The starting design is a largely helical, 93-residue minibinder that sits against the delta subunit of a bacterial 2-oxoglutarate oxidoreductase.

Target sequence: MAFGKIKEITGVVTINKSWCKGCGFCVNYCPTDALAMSSEYNAKGYHPPFVKSPDDCRNCDFCQTICPEFAIYVTRKAEQEENENA

Starting binder sequence: PSLYDAMRPYRRIHRLVRRYLLNPSGSERVTLRFFDYDNGRRITATISALANDPDLRDLLRRHVIRAHKRVLRSYGGAFPRLYAMFDAYERQQ

Modelled complex:
């Protein structure tokens, strides 16, 4: 494994597409521009967002806070405890 | 104040919903309290009830939108685009 290819991602964005109503708030206000609107349709006919640049997420949780539908959230990427030998 | 800081008072509700979505069996009895602006009353509901009841989610959505608009308005027009977006979204509902 090349040493410089493993990036530490401080946040992981999850999108519940079925709840999303396509308002675009999260994309418009992401401070690192890690999100974009998709061209797909969810079951209600809306375009949900997707994570275009996962390495740019800074775990600020602004996208989840601004979402009126509770359709997007961020979790801190857990340090892999398997990588820490006991 | 930054926009991120202006939204701080409402992050708790989203964190509780996130906790449920990450572990539904461990969080099914977690409750939210919010205001029903249409009927002028408080609502207490489990997060599992919110996940399974679109009418309760609609009431929570209205609470969140109005709460965000109130916070943004208290900053004297510093965030006019975001306020207008919430206002337009509310009218579409």
């Amino acid at each position: 494994m090349a040493f410089g290819k493993i990036k530490e991602i401080t946040g992981v964005v999850t999108i519940n597409k079925s709840w999303c109503k396509g308002c675009g708030f999260c994309v418009n206000y992401c401070p690192t521009d890690a999100l974009a609107m998709s061209s797909e349709y969810n079951a209600k006919g809306y375009h949900p967002p997707f994570v275009k640049s996962p390495d740019d997420c800074r775990n600020c949780d602004f996208c989840q806070t601004i979402c009126p539908e509770f359709a997007i959230y961020v979790t801190r990427k857990a340090e892999q405890e398997e990588n820490e030998n006991a | 104040p930054s926009l991120y800081d202006a939204m701080r008072p409402y992050r708790r509700i989203h964190r509780l919903v996130r906790r449920y979505l990450l572990n539904p069996s461990g969080s099914e009895r977690v409750t939210l309290r919010f205001f029903d602006y249409d009927n002028g009353r408080r609502i207490t509901a489990t997060i599992s009830a919110l996940a399974n009841d679109p009418d309760l989610r609609d009431l929570l959505r209205r609470h969140v939108i109005r709460a965000h608009k109130r916070v943004l308005r208290s900053y004297g027009g510093a965030f006019p685009r975001l306020y207008a977006m919430f206002d337009a979204y509310e009218r579409q509902q």

The binder's first helix lies against target Phe62 and Thr65. Binder Ile13, His14, Val17, Leu60 and Val64 gather around target Phe70, while binder Arg61 forms a salt bridge with target Glu69. The fifth helix lays Leu82, Met85, Phe86 and Tyr89 across a hydrophobic patch around target Phe25, Tyr29 and Ile66.

Every structure here is computed, and every effect comes from comparing modelled interfaces rather than from measurement. Each mutant is built on, and judged against, the best design so far, called the reference.

Q: Would Y89S make the binder better?

A: Probably not; it looks worse. Binder Tyr89 rests against target Cys23, Phe25 and Pro68 and hydrogen-bonds to Glu69. Serine keeps a hydroxyl but only grazes Pro68, and seems too short to replace either the ring's packing or its hydrogen bond.

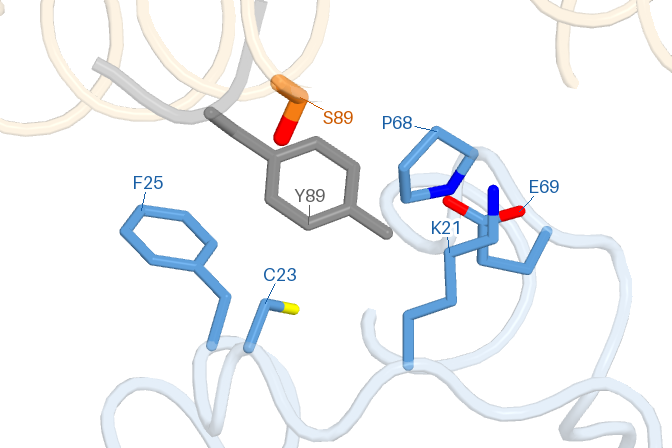
Y89S near target Cys23, Phe25, Pro68 and Glu69, with the old side chain gray, the new one orange and target residues blue. The close-ups each come from a single predicted structure, whose polar contacts are dashed; only those that persist from model to model count as bonds in the text.

Q: Does Y89P sacrifice binding strength?

A: Yes, a great deal of predicted strength is lost. The mutant cannot be placed reliably on the target, so its contacts are unknown. Proline removes the aromatic ring and, lacking a backbone amide hydrogen, may also disrupt the fifth helix.

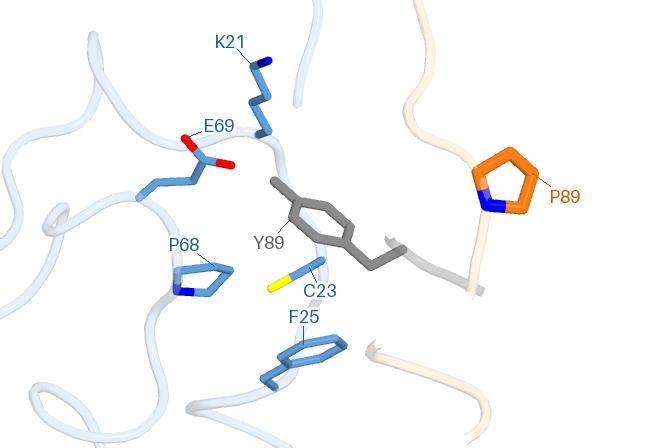
Y89P overlaid on the reference pose, beside target Cys23, Phe25, Pro68 and Glu69.

Q: Would the binder bind better or worse after V17A and Y20F?

A: Worse, according to the prediction. Both mutations lie in the second helix. Alanine loses the contact that binder Val17 makes with target Phe70, while position 20 has no lasting contact as either tyrosine or phenylalanine. The lost packing is a plausible cause, but this mutant cannot separate the two.

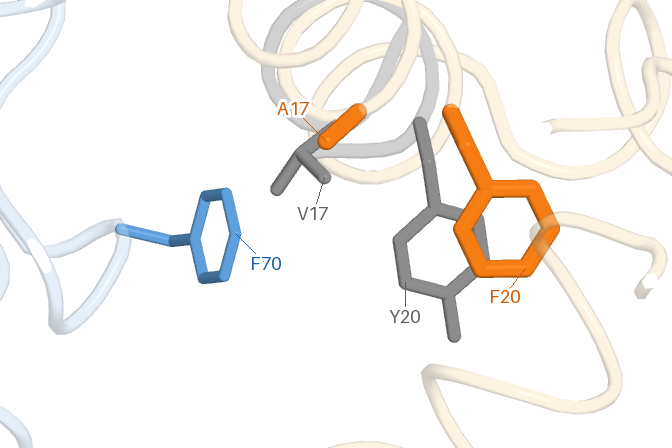
V17A and Y20F, shown with target Phe70.

Q: How does the L22W mutant fare against the target compared with the reference?

A: It is predicted to fare worse. Binder Leu22, in a loop, touches target Tyr73 and Thr75. Tryptophan spreads over target Thr14 to Asn16 and Ala71 to Tyr73, but binder Ile13 leaves target Phe70, and binder Leu21 trades target Tyr73 for Trp19. The large ring may win its contacts at its neighbours' expense.

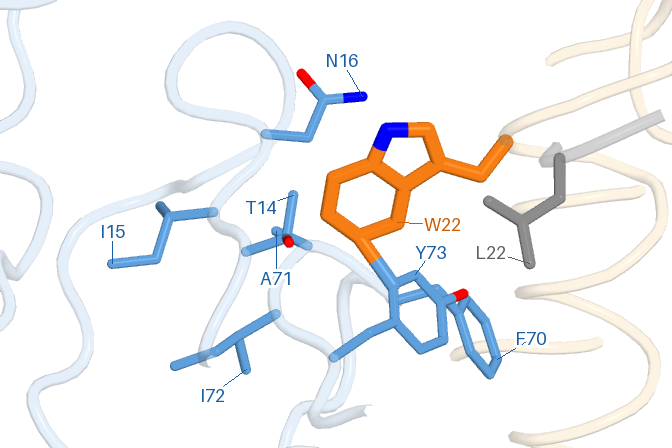
L22W near target Asn16, Ile72 and Tyr73, with the old binder overlaid on the new pose.

Q: Would H68Y make the binder better?

A: Probably, yes. Binder His68, in the fourth helix, hydrogen-bonds to the backbone of target Thr65. Tyrosine keeps that bond and also presses against Thr65, so the gain may come from adding packing to an existing polar contact. Other contacts change too, with binder Val17 and Leu21 reaching target Trp19. H68Y is carried forward in the new reference.

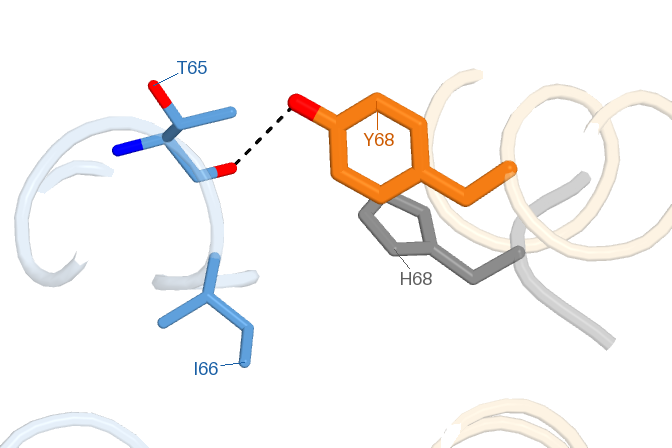
H68Y beside target Thr65 and Ile66.

Q: Do Y10L and S27K together sacrifice binding strength?

A: No, predicted strength improves. Neither position 10, in the first helix, nor position 27, in a loop, holds a contact with the target before or after. Binder Val64 takes over from Arg61 and Ile65 against target Pro68, but this hardly explains the gain, and neither mutation can be credited alone. Both join H68Y in the reference.

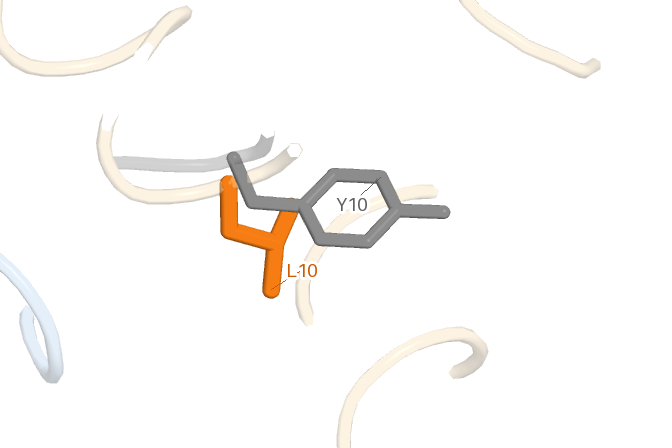
Y10L, with no target residue near enough to draw.

Q: Would the binder bind better or worse after V17A alone?

A: Far worse, the prediction says. Here alanine still touches target Phe70, as valine does, so the contact pattern alone does not account for the drop. Valine's branched side chain probably fills the space beside that ring more completely, or better supports the binder's own fold.

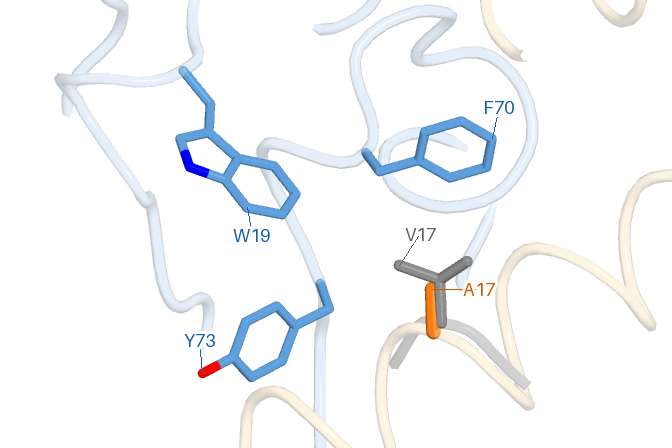
V17A with target Trp19, Phe70 and Tyr73.

Q: How does the mutant with S48A and A78R compare with the reference?

A: It is expected to fare about equally. Binder position 48 is in the third helix and position 78 in a loop, and neither engages the target consistently in either form. The mutations are not kept.

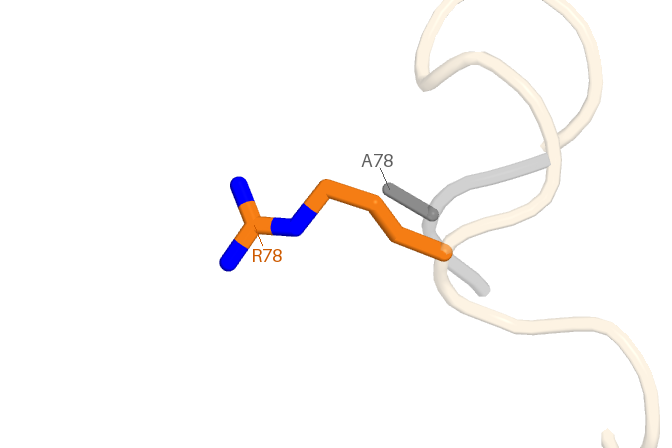
A78R, with no target residue within drawing range.

Q: Would S48E make the binder better?

A: Probably not; it looks unchanged. Glutamate brings length and a negative charge but, like serine and alanine, finds no regular partner on the target. The position seems tolerant, and the reference keeps Ser48.

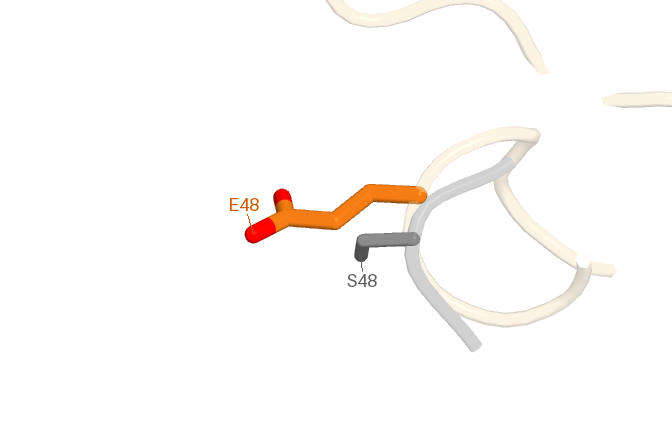
S48E, with no target residue close enough to appear.

Q: Do R81K and Y89V together sacrifice binding strength?

A: Yes, modelled strength falls. In the fifth helix, binder Arg81 only brushes target Tyr29, and lysine has no persistent contact. Binder Val89 still meets target Phe25 and Pro68 but gives up Cys23 and the hydrogen bond to Glu69. This fits a need for tyrosine's reach, although R81K may contribute.

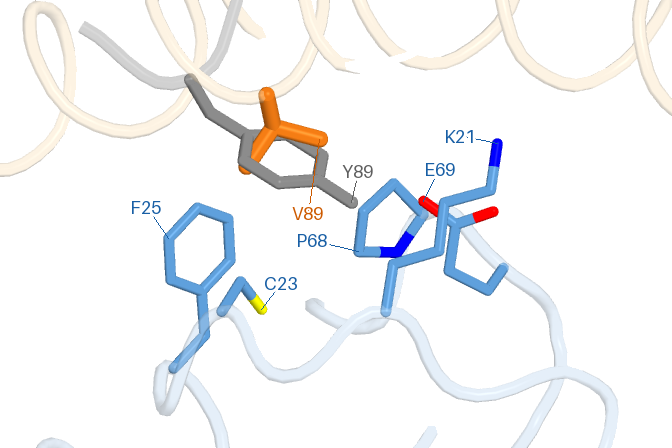
Y89V with target Cys23, Phe25, Pro68 and Glu69.

Q: Would the binder bind better or worse after F86N?

A: It is predicted to bind much worse. Binder Phe86, also in the fifth helix, lies against target Phe25 and Ile66, whereas asparagine retains only Phe25. A small polar amide is probably a poor substitute for a ring on this greasy surface.

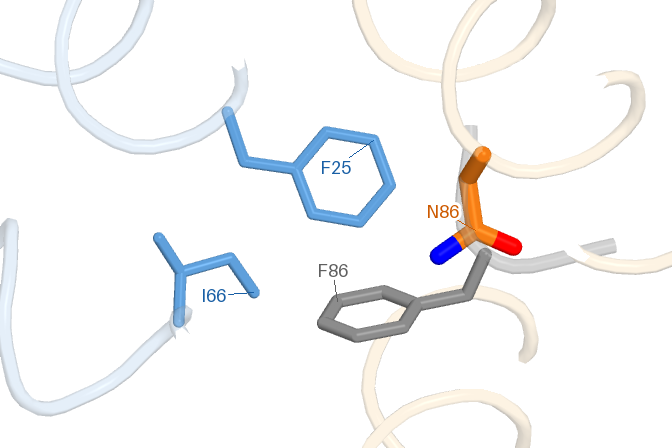
F86N beside target Phe25 and Ile66.

Q: How does the mutant combining H14K and R57Y fare compared with the reference?

A: It fares far worse in the prediction. At binder loop position 14, lysine preserves histidine's hydrogen bonds to the backbone of target Gln64 and Cys67, and swaps packing against Thr65 for another backbone bond. In the fourth helix, binder Arg57 leans on target Trp19, while tyrosine turns to Glu69 and Phe70. Binder Ala51 also loses Trp19. This pair alone does not show how the cost is divided.

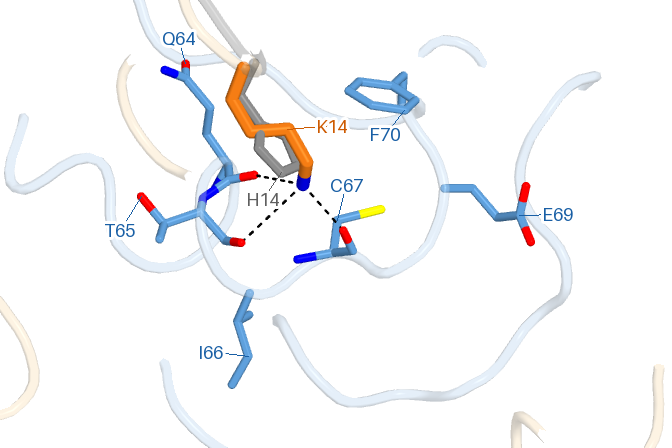
H14K with target Gln64, Thr65, Cys67 and Phe70.

Q: Would Y89R make the binder better?

A: Probably not; it looks far worse. Arginine reaches target Cys23 and forms a salt bridge with Glu69, but abandons Phe25 and Pro68. Alongside the serine and valine mutants, this suggests that binder Tyr89 is valuable for combining a broad nonpolar face with a polar tip.

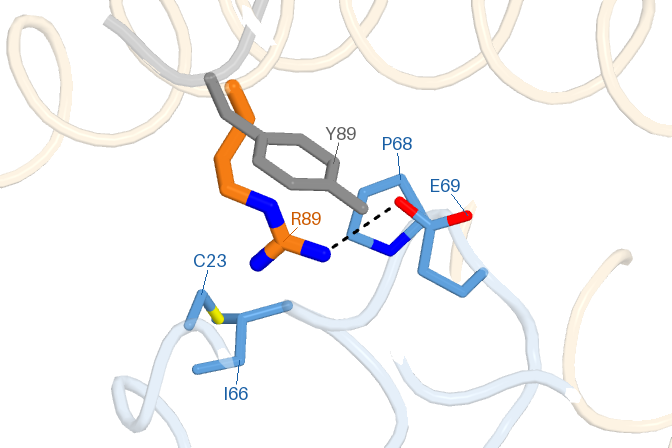
Y89R near target Cys23, Pro68 and Glu69, with the old binder superimposed on the new pose.

Q: Does R18W sacrifice binding strength?

A: Yes, computed strength drops sharply. Binder Arg18, in the second helix, lies along target Tyr73 and hydrogen-bonds to the backbone of Val74. Tryptophan covers more of the target's strands and bonds to the Phe70 backbone instead, while binder Leu21 loses target Tyr73. As with L22W, wider coverage apparently fails to repay the disturbance.

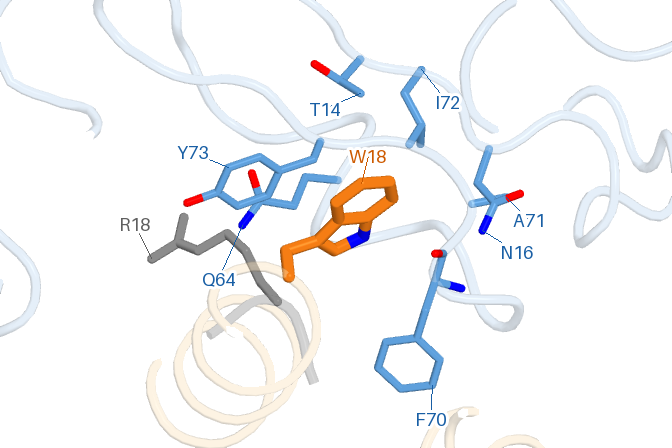
R18W with target Thr14, Asn16, Phe70 and Tyr73.

Q: Would the binder bind better or worse after M85Y?

A: Much worse, as modelled. Binder Met85 touches target Phe25 and Tyr29. Tyrosine takes Cys23 and Phe25 instead, and binder Tyr89, one helical turn away, loses those very residues. The two rings seem to compete for a surface that flexible methionine can share.

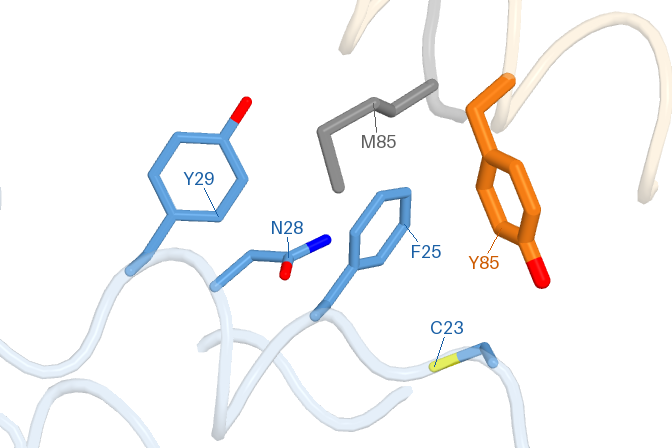
M85Y beside target Cys23, Phe25, Asn28 and Tyr29.

Q: Briefly, how does the mutant with H14V and R18N compare with the reference?

A: It is predicted to fare far worse. Binder Val14 keeps only target Thr65, and binder Asn18 only target Tyr73. Both positions lose their hydrogen bonds to the target backbone, and the binder changes position. Valine has no side-chain donor and asparagine is much shorter than arginine, so either mutation could be responsible.

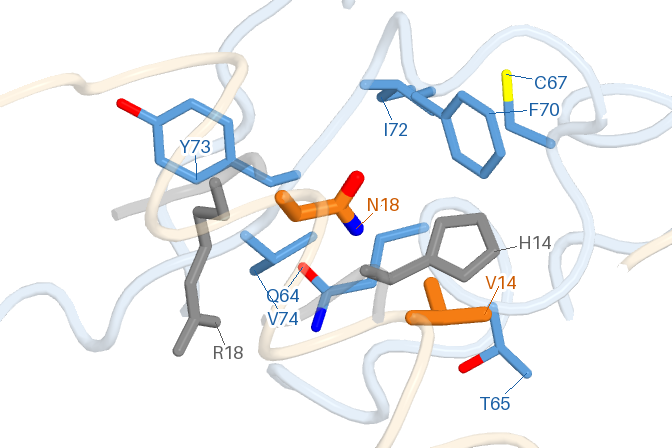
H14V and R18N with target Gln64, Thr65, Cys67, Tyr73 and Val74.

Q: Would R57Y alone make the binder better?

A: Probably not; it looks much worse. This time tyrosine keeps target Trp19, adds Phe70 and hydrogen-bonds to Glu69, while removing a positive charge near target Lys44. All that sounds helpful, so the local contacts do not explain the result. Binder Ala51 loses target Trp19 and binder Val64 loses target Pro68 in both mutants carrying R57Y, which may signal a poorer fit nearby.

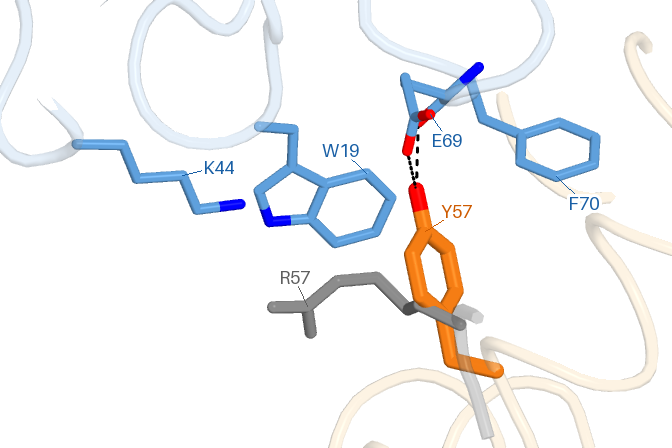
R57Y with target Trp19, Lys44, Glu69 and Phe70.

Q: Does R61D sacrifice binding strength?

A: Yes, the expected loss is large. Binder Arg61, in the fourth helix, sits close to the positive target Lys21 but pairs with target Glu69. Aspartate removes that salt bridge and puts a negative charge beside the glutamate, probably turning attraction into repulsion.

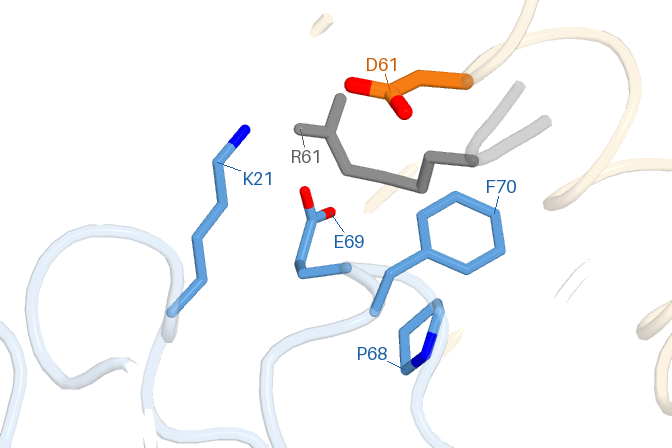
R61D with target Lys21, Pro68, Glu69 and Phe70.

Q: Would the binder bind better or worse after P9D?

A: Better, by prediction. Neither proline nor aspartate at this first-helix position makes a lasting target contact, yet the binder settles differently. Its Leu3 gains target Tyr29 and Phe62 and its Tyr4 gains Phe62, while its Ile13 leaves Phe70 and its His14 loses the bond to Gln64. Removing proline may let the helix change shape, an indirect effect. P9D is kept.

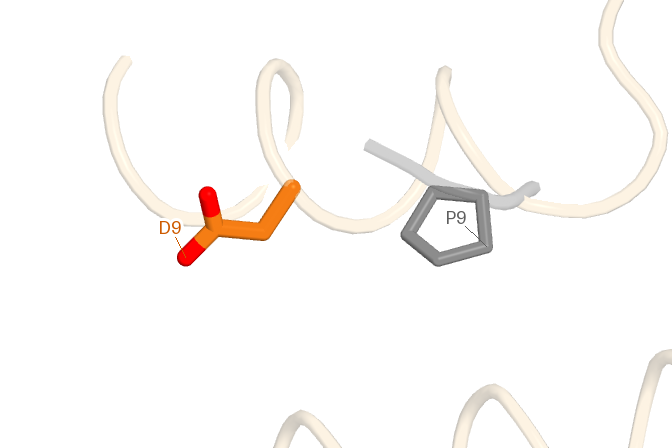
P9D with the old binder overlaid on the new pose and no target residue near enough to draw.

The best design overall carries P9D, Y10L, S27K and H68Y. It is predicted to be far better than the start, with a confidently modelled interface.

Final binder sequence: PSLYDAMRDLRRIHRLVRRYLLNPSGKERVTLRFFDYDNGRRITATISALANDPDLRDLLRRHVIRAYKRVLRSYGGAFPRLYAMFDAYERQQ

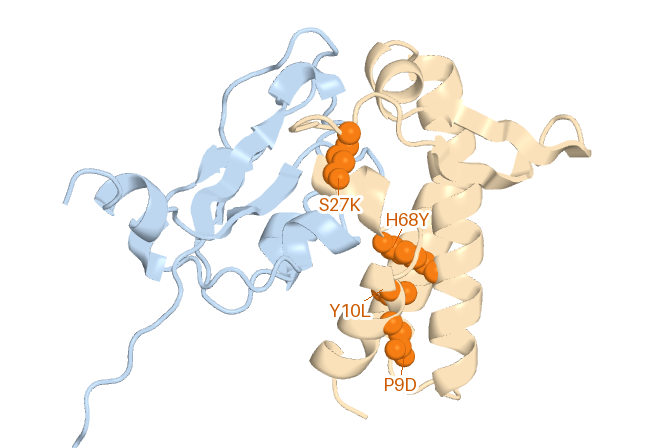
The whole final complex, with the target pale blue, the binder pale orange and the side chains changed by P9D, Y10L, S27K and H68Y as orange spheres.

Against this target, the predictions favor a closely fitted hydrophobic face over target Phe25, Tyr29, Phe62 and Ile66. Binder Leu3, Tyr4, Met7 and Leu82 contribute to it, along with a flexible Met85 and an aromatic Phe86. They favor tyrosine where a ring can pack and hydrogen-bond at once: binder position 89 at target Glu69, and position 68 at target Thr65. They also favor arginine at binder position 61 for target Glu69 and at 57 beside target Trp19, with aliphatic binder residues such as Leu21, Leu60 and Val64 around target Phe70.

Binder Val17 and Arg18 are preferred in the earlier pose, although in the final one Val17 is no longer a regular contact and Arg18 lies against target Gln64 and Thr65. Positions outside the interface also deserve attention, since some changes there improve the prediction. The changes to avoid are tryptophan at binder position 18 or 22, tyrosine at 57 or 85, a negative charge at 61, smaller side chains at 17, 86 or 89, and proline or arginine at 89. Touching more of the target is not enough to make a better predicted binder.